# A minibinder against an HTH crp-type protein

The starting design is a helical binder of 71 residues that lies against an HTH crp-type domain-containing protein from Bacteroidales. Every structure and binding effect described here is computed, with nothing measured.

Target: METRGIITIEGKAVVLPDAEVWMTTGEIASLFYVRGVTVEATIRKLRKDGIADGGSCRRIQLQEAKGYTEIYGMETVIALSFRFDTGQAALFRKWLARTVAHSKKEPTVLFLHHPHGAYC

Starting binder: SRRQRVAIFEAIMNLMLSPRASRRELENRKEFLEENGIPPEIYESGDRERLREALRELFRRSLERFDRENQ

A model of the two together, with the target as the first chain:
Amino acid sequence: METRGIITIEGKAVVLPDAEVWMTTGEIASLFYVRGVTVEATIRKLRKDGIADGGSCRRIQLQEAKGYTEIYGMETVIALSFRFDTGQAALFRKWLARTVAHSKKEPTVLFLHHPHGAYC
Amino acid sequence: SRRQRVAIFEAIMNLMLSPRASRRELENRKEFLEENGIPPEIYESGDRERLREALRELFRRSLERFDRENQ
């Protein structure tokens, strides 16, 4: 069983794993707070539109599963985030914008959360 | 990591240059581009080459900052 990266949002922070991102439709549904069937339908629309259609899908056989499970790469996850209007998708898009623009360090998070400051 | 940032930039580039999108997706793209300081004229013009160059420059500067701070 190969290790694969799964993106999550904890609080308001996107947690980007170190491993290469490969996520099932169920994991994507959990990330963006949408239904799995909605993720599947949206992926089909992306393929029809020519977005992320060639290099972002693999099939694996999970030992516990009855057959193959499709997993999707970072390109597909990012494209999906622009098609959903949930708060989670919006947080993900905000994180993308900050990742691109700038933002190396954010001590402000500690200030917002606790008066103890930067004690640890 | 740097590799993940490169993958993210390439994914965003391909998405933003795709000609087909729902109205909802187009609005989300515009929000992203405006937040990153890309002028409306570039993405509203339909000139994909101008958009590509603007995005390449944005990503180049972002990677340079990352590399500088992470050695």

The binder's helix 1 runs across target Leu16, Met74, Ile78 and Phe82. Helix 2 covers target Phe82 through Ala97 and forms salt bridges with target Arg83 and Asp85, while helix 4 rests on target Val100. Each design mutates the parent, meaning the best binder so far.

## The start of helix 1 and the interface edges

The first design has asparagine in place of Gln4, which touches target Leu16 and hydrogen-bonds to the backbone of target Pro17. The mutation is predicted to stabilize the complex and is carried forward. Asn4 keeps those contacts and adds target Met74 and the Ala19 backbone, while binder Arg3 reaches target Glu20. The shorter amide probably lets the helix settle closer.

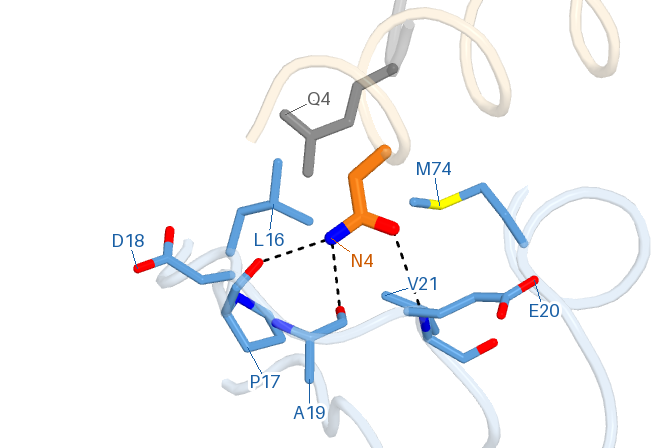
Asparagine (orange) in place of Gln4 (gray), with target Leu16 to Val21 and Met74 in blue. Dashes in these pictures mark polar contacts in a single prediction; the description keeps to bonds found in a majority of the models.

Next comes lysine in place of Arg20, a loop residue lying against target Asp49. The score is essentially unchanged, and the parent stays. Lysine makes the same contact, suggesting that either long cation serves.

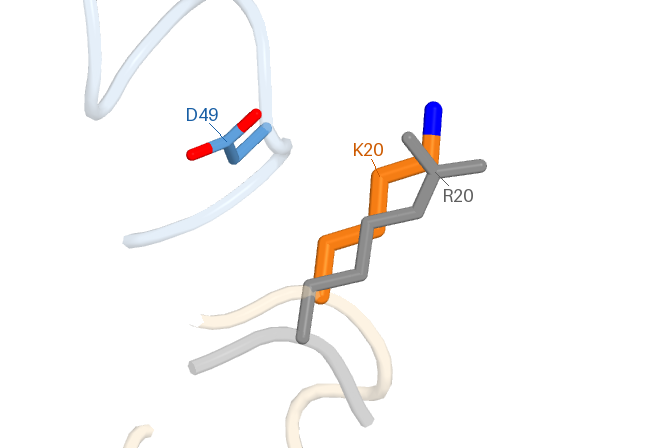
Lysine in place of Arg20, beside target Asp49.

Aspartate in place of Asn4, which bonds to the target backbone at Pro17 and Ala19, accompanies histidine in place of Arg65, which does so at Ala101 from helix 4. This design is inferior by the score. Those bonds vanish, leaving Asp4 against target Leu16 and His65 against target Ser103. Aspartate's lack of a side-chain donor may matter, though either mutation could be responsible.

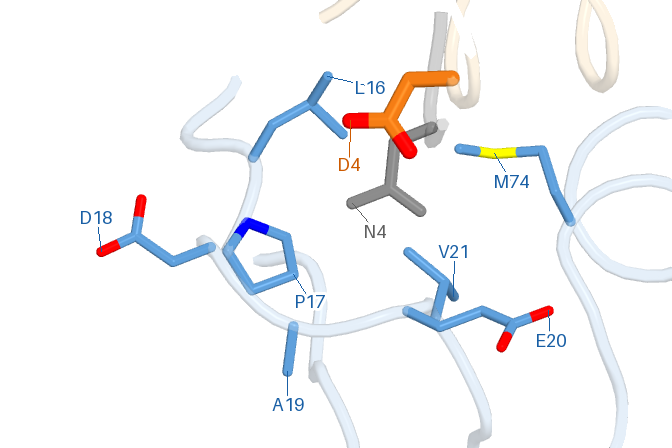
Aspartate in place of Asn4, near target Leu16, Pro17 and Ala19.

## The central patch and its borders

Consider asparagine in place of Ser18, a loop residue touching target Ile51, with leucine in place of Asn28, which meets target Arg93 and Phe82 and bonds to the latter's backbone. The pair is superior by the score and joins the parent. Asn18 adds a bond to the target's Asp49 backbone; Leu28 gives up its bond but keeps both neighbors. The added bond or a more hydrophobic cover for target Phe82 could explain the gain.

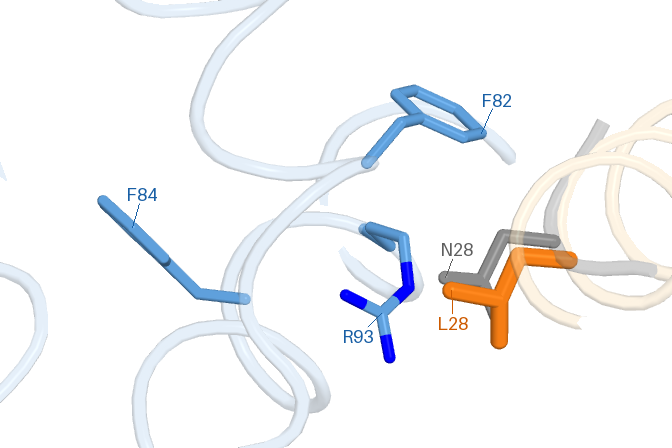
Leucine in place of Asn28, with target Phe82, Phe84 and Arg93.

In helix 1, methionine goes in place of Phe9, which contacts target Val100, and glycine in place of Ala11, which contacts target Glu75 and Ile78. Together they are predicted to stabilize the complex, making this the new parent. Met9 retains its partner, Gly11 only grazes the target, and binder Ile12 now meets target Ile78. Binder Arg3 also gains a salt bridge to target Glu20. Less bulk may improve the fit, but neither mutation can be credited alone.

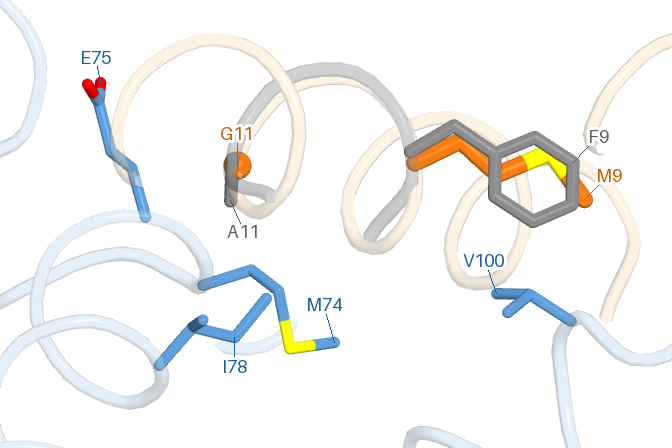
Methionine in place of Phe9 and glycine in place of Ala11, with target Glu75, Ile78 and Val100.

Lysine in place of Asn14, which hydrogen-bonds to target Glu75, is paired with alanine in place of Glu35, which rests on target Ala97. Predicted stability hardly moves, so neither is kept. Lys14 forms a salt bridge with target Glu75, perhaps offset by Ala35's fainter contact and the loss of binder Arg3's bridge.

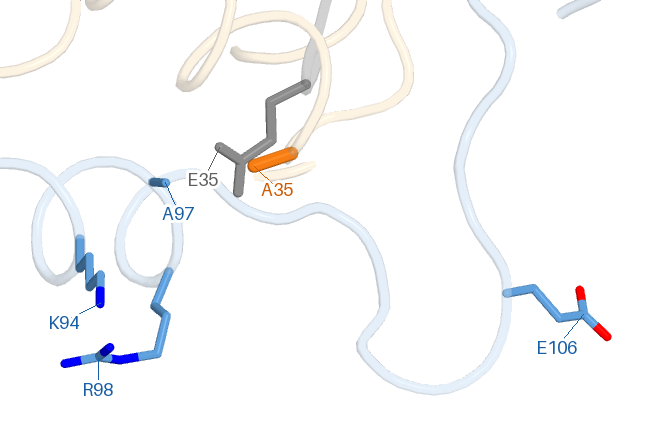
Alanine in place of Glu35, near target Lys94, Ala97 and Arg98.

Another design puts histidine in place of Gly11, which skims target Glu75 and Ile78. By the score, it is inferior. His11 contacts both, plus target Met74, yet binder Ser1 and Arg3 lose contacts with target Asp18 and Glu20. The ring may wedge the start of the helix away.

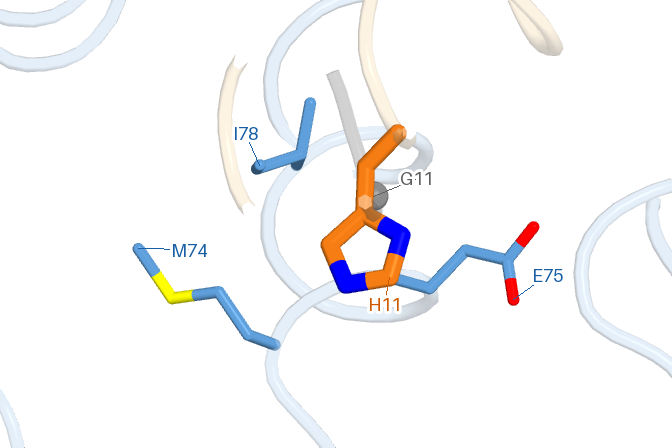
Histidine in place of Gly11, facing target Met74, Glu75 and Ile78.

Now take arginine in place of Ile8 and proline in place of Leu15. The isoleucine nestles among target Met74, Ile78 and Trp95, the leucine among target Ile51, Ala79 and Phe82. These mutations are predicted to destabilize the complex severely. Arg8 loses target Met74 while gaining Leu96, and Pro15 loses target Phe82. A charge in a nonpolar pocket and a helix-breaking residue are both plausible causes.

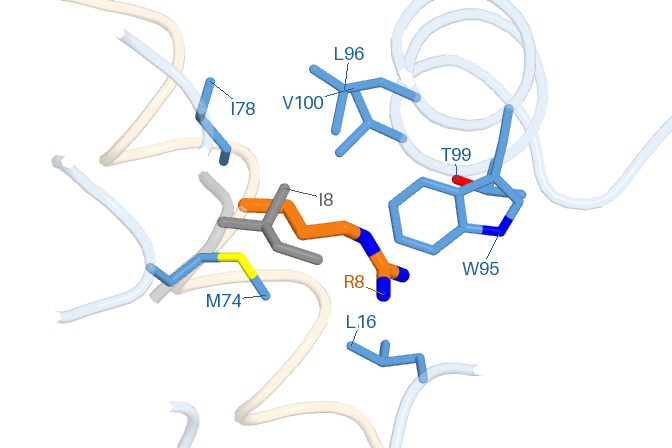
Arginine in place of Ile8, among target Met74, Ile78, Trp95 and Leu96.

## The target loops around Pro17 and Asp49

Glutamate in place of Met13, which has no consistent target partner, comes with lysine in place of Arg20, the neighbor of target Asp49. The design scores about level with the parent and is set aside. Glu13 likewise stays off the target and Lys20 preserves the loop contact, although binder Arg3's salt bridge disappears.

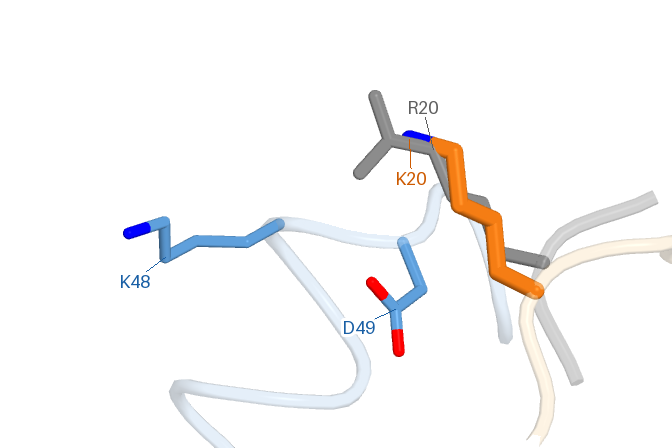
Lysine in place of Arg20, near target Lys48 and Asp49.

The same lysine in place of Arg20 is then combined with glutamine in place of Asn4, which by now bonds to the target backbone at Pro17, Ala19 and Val21. The result is far inferior by the score. Lys20 still touches target Asp49, whereas Gln4 trades target Val21 and Met74 for Asp18, and binder Ser1 and Arg3 lose contacts. The longer amide seems to fit this loop poorly.

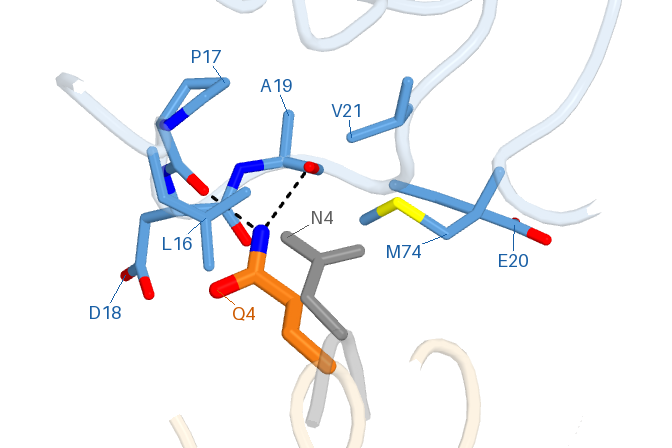
Glutamine in place of Asn4, with target Leu16 to Val21 and Met74.

Lysine in place of Asn4 alters that site again, alongside tyrosine in place of Asn18, which bonds to the target backbone at Asp49 and Gly50. Strong destabilization is predicted. Lys4 lacks the bonds to target Pro17 and Val21, and Tyr18 the bond to target Gly50. Both loops may prefer a compact amide, though the effects are not separated.

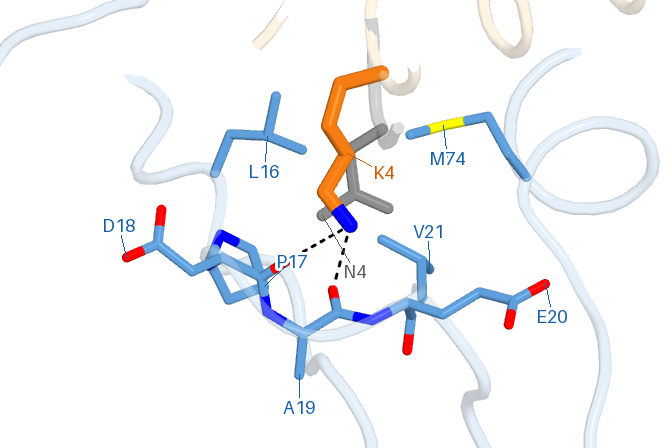
Lysine in place of Asn4, with target Leu16 to Val21 and Met74.

Lysine in place of Arg20, against target Asp49, is now tried alone on the current parent. It is neutral by the score and is not adopted. The contact persists, which points to Gln4 as the source of the loss when the two were combined.

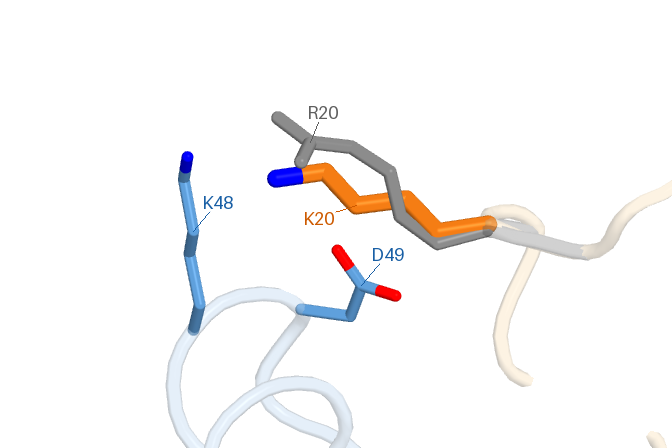
Lysine in place of Arg20, alongside target Lys48 and Asp49.

## Salt bridges and backbone contacts

Asparagine in place of Arg3 changes the salt-bridge partner of target Glu20. With it comes aspartate in place of Glu25, which bridges from helix 2 to target Arg83 and leans on target Phe82. The design is markedly inferior by the score. Asn3 has no lasting contact, and Asp25 keeps its bridge but loses its packing. Since Arg3's bridge also disappears in neutral designs, lost packing may matter more than lost charge pairing.

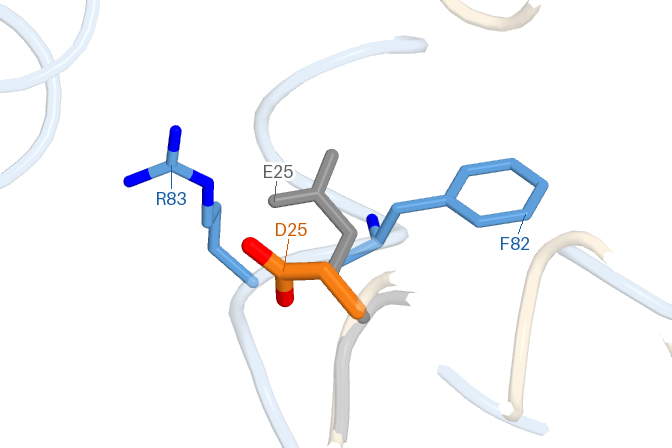
Aspartate in place of Glu25, beside target Phe82 and Arg83.

Glutamine in place of Asn4 and serine in place of Asn18 restore starting residues where the binder bonds to the two target loops. This is predicted to destabilize the complex greatly. Gln4 loses target Val21 and Met74, and Ser18 retains only target Ile51. The glutamine could account for much of the drop, so serine's share is uncertain.

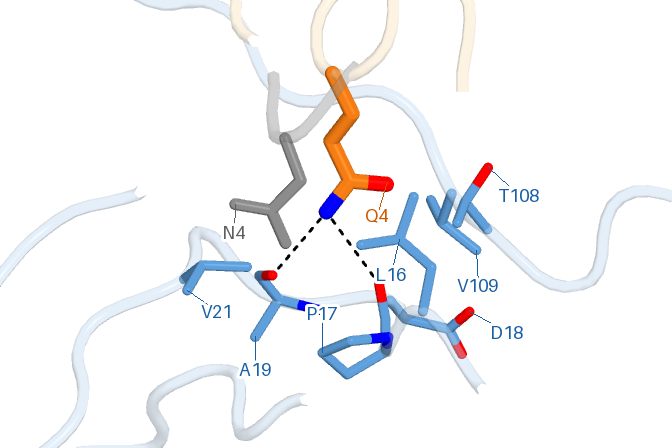
Glutamine in place of Asn4, near target Leu16, Pro17, Ala19 and Val21.

## Around target Val100 and the binder's termini

Proline in place of Arg5, which bonds to the target's Thr99 backbone, is joined by tyrosine in place of Ile8, seated among target Met74, Ile78 and Trp95. The score rates this design far inferior. The binder shifts position: Pro5 has no regular partner, and Tyr8 lies against target Met74 and Leu110. Proline cannot donate the lost hydrogen bond, and tyrosine may be too large for the pocket.

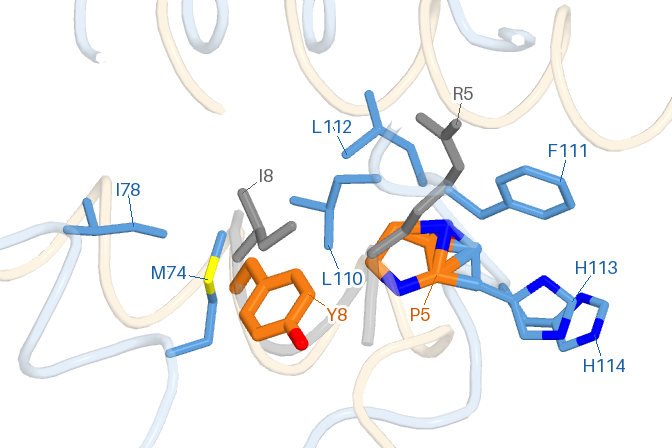
Proline in place of Arg5 and tyrosine in place of Ile8, with the parent overlaid on the new pose near target Met74, Ile78 and Leu110.

Tryptophan in place of Asn36 and leucine in place of Arg65 replace residues bonded to the target backbone at Ala97 and Ala101, respectively. The pair is predicted to destabilize the complex sharply. Trp36 keeps its bond and reaches target Val100, but binder Phe32 loses that contact and Leu65 falls away from the target. Crowding, the loss of an anchor on helix 4, or both may be to blame.

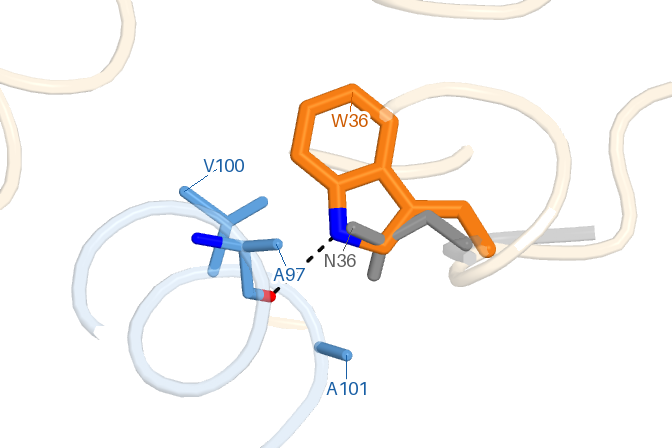
Tryptophan in place of Asn36, with target Ala97, Val100 and Ala101.

At the termini, methionine goes in place of Ser1, which bonds to the target's Asp18 backbone, and aspartate in place of Glu69, which makes no regular contact. The score shows no real change, and the parent stands. Met1 touches target Asp18 without the bond, while Asp69 gains one to target His102, so small gains and losses may cancel.

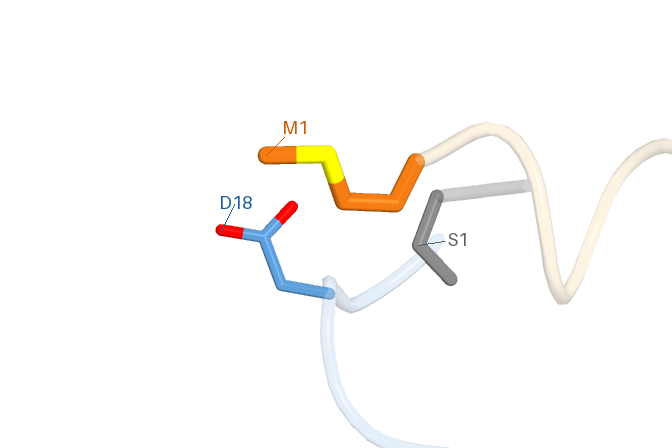
Methionine in place of Ser1, beside target Asp18.

## The interface as a whole

The best design carries Asn4, Met9, Gly11, Asn18 and Leu28. It is far superior to the start by the score, and its interface is predicted with confidence.

Final binder: SRRNRVAIMEGIMNLMLNPRASRRELELRKEFLEENGIPPEIYESGDRERLREALRELFRRSLERFDRENQ

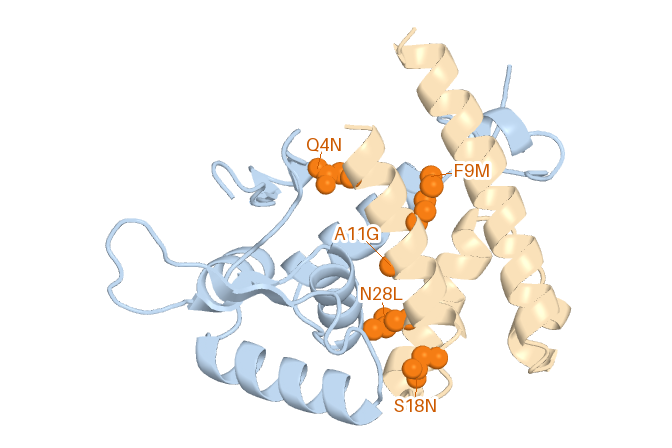
The final complex, with the target pale blue, the binder pale orange and the mutated side chains as orange spheres.

The predictions favor a nonpolar center: binder Ile8, Ile12, Leu15, Met16, Leu28 and Phe32 covering the target surface around Ile78, Phe82, Trp95 and Val100. At its edge, the clearest preference is for asparagine at binder position 4, a short amide that bonds to the target's loop backbone. Position 11 appears to need little bulk, while position 20 accepts arginine or lysine. Support for binder Met9, Asn18, Leu28 and Asn36, and for the long charged Arg3, Glu25 and Arg65, comes only from paired mutations.

The predictions argue against glutamine at binder position 4 and histidine at 11. With less certainty about individual blame, they also disfavor a charge at 4, arginine or tyrosine at 8, proline in helix 1, and large aromatic rings at 18 or 36.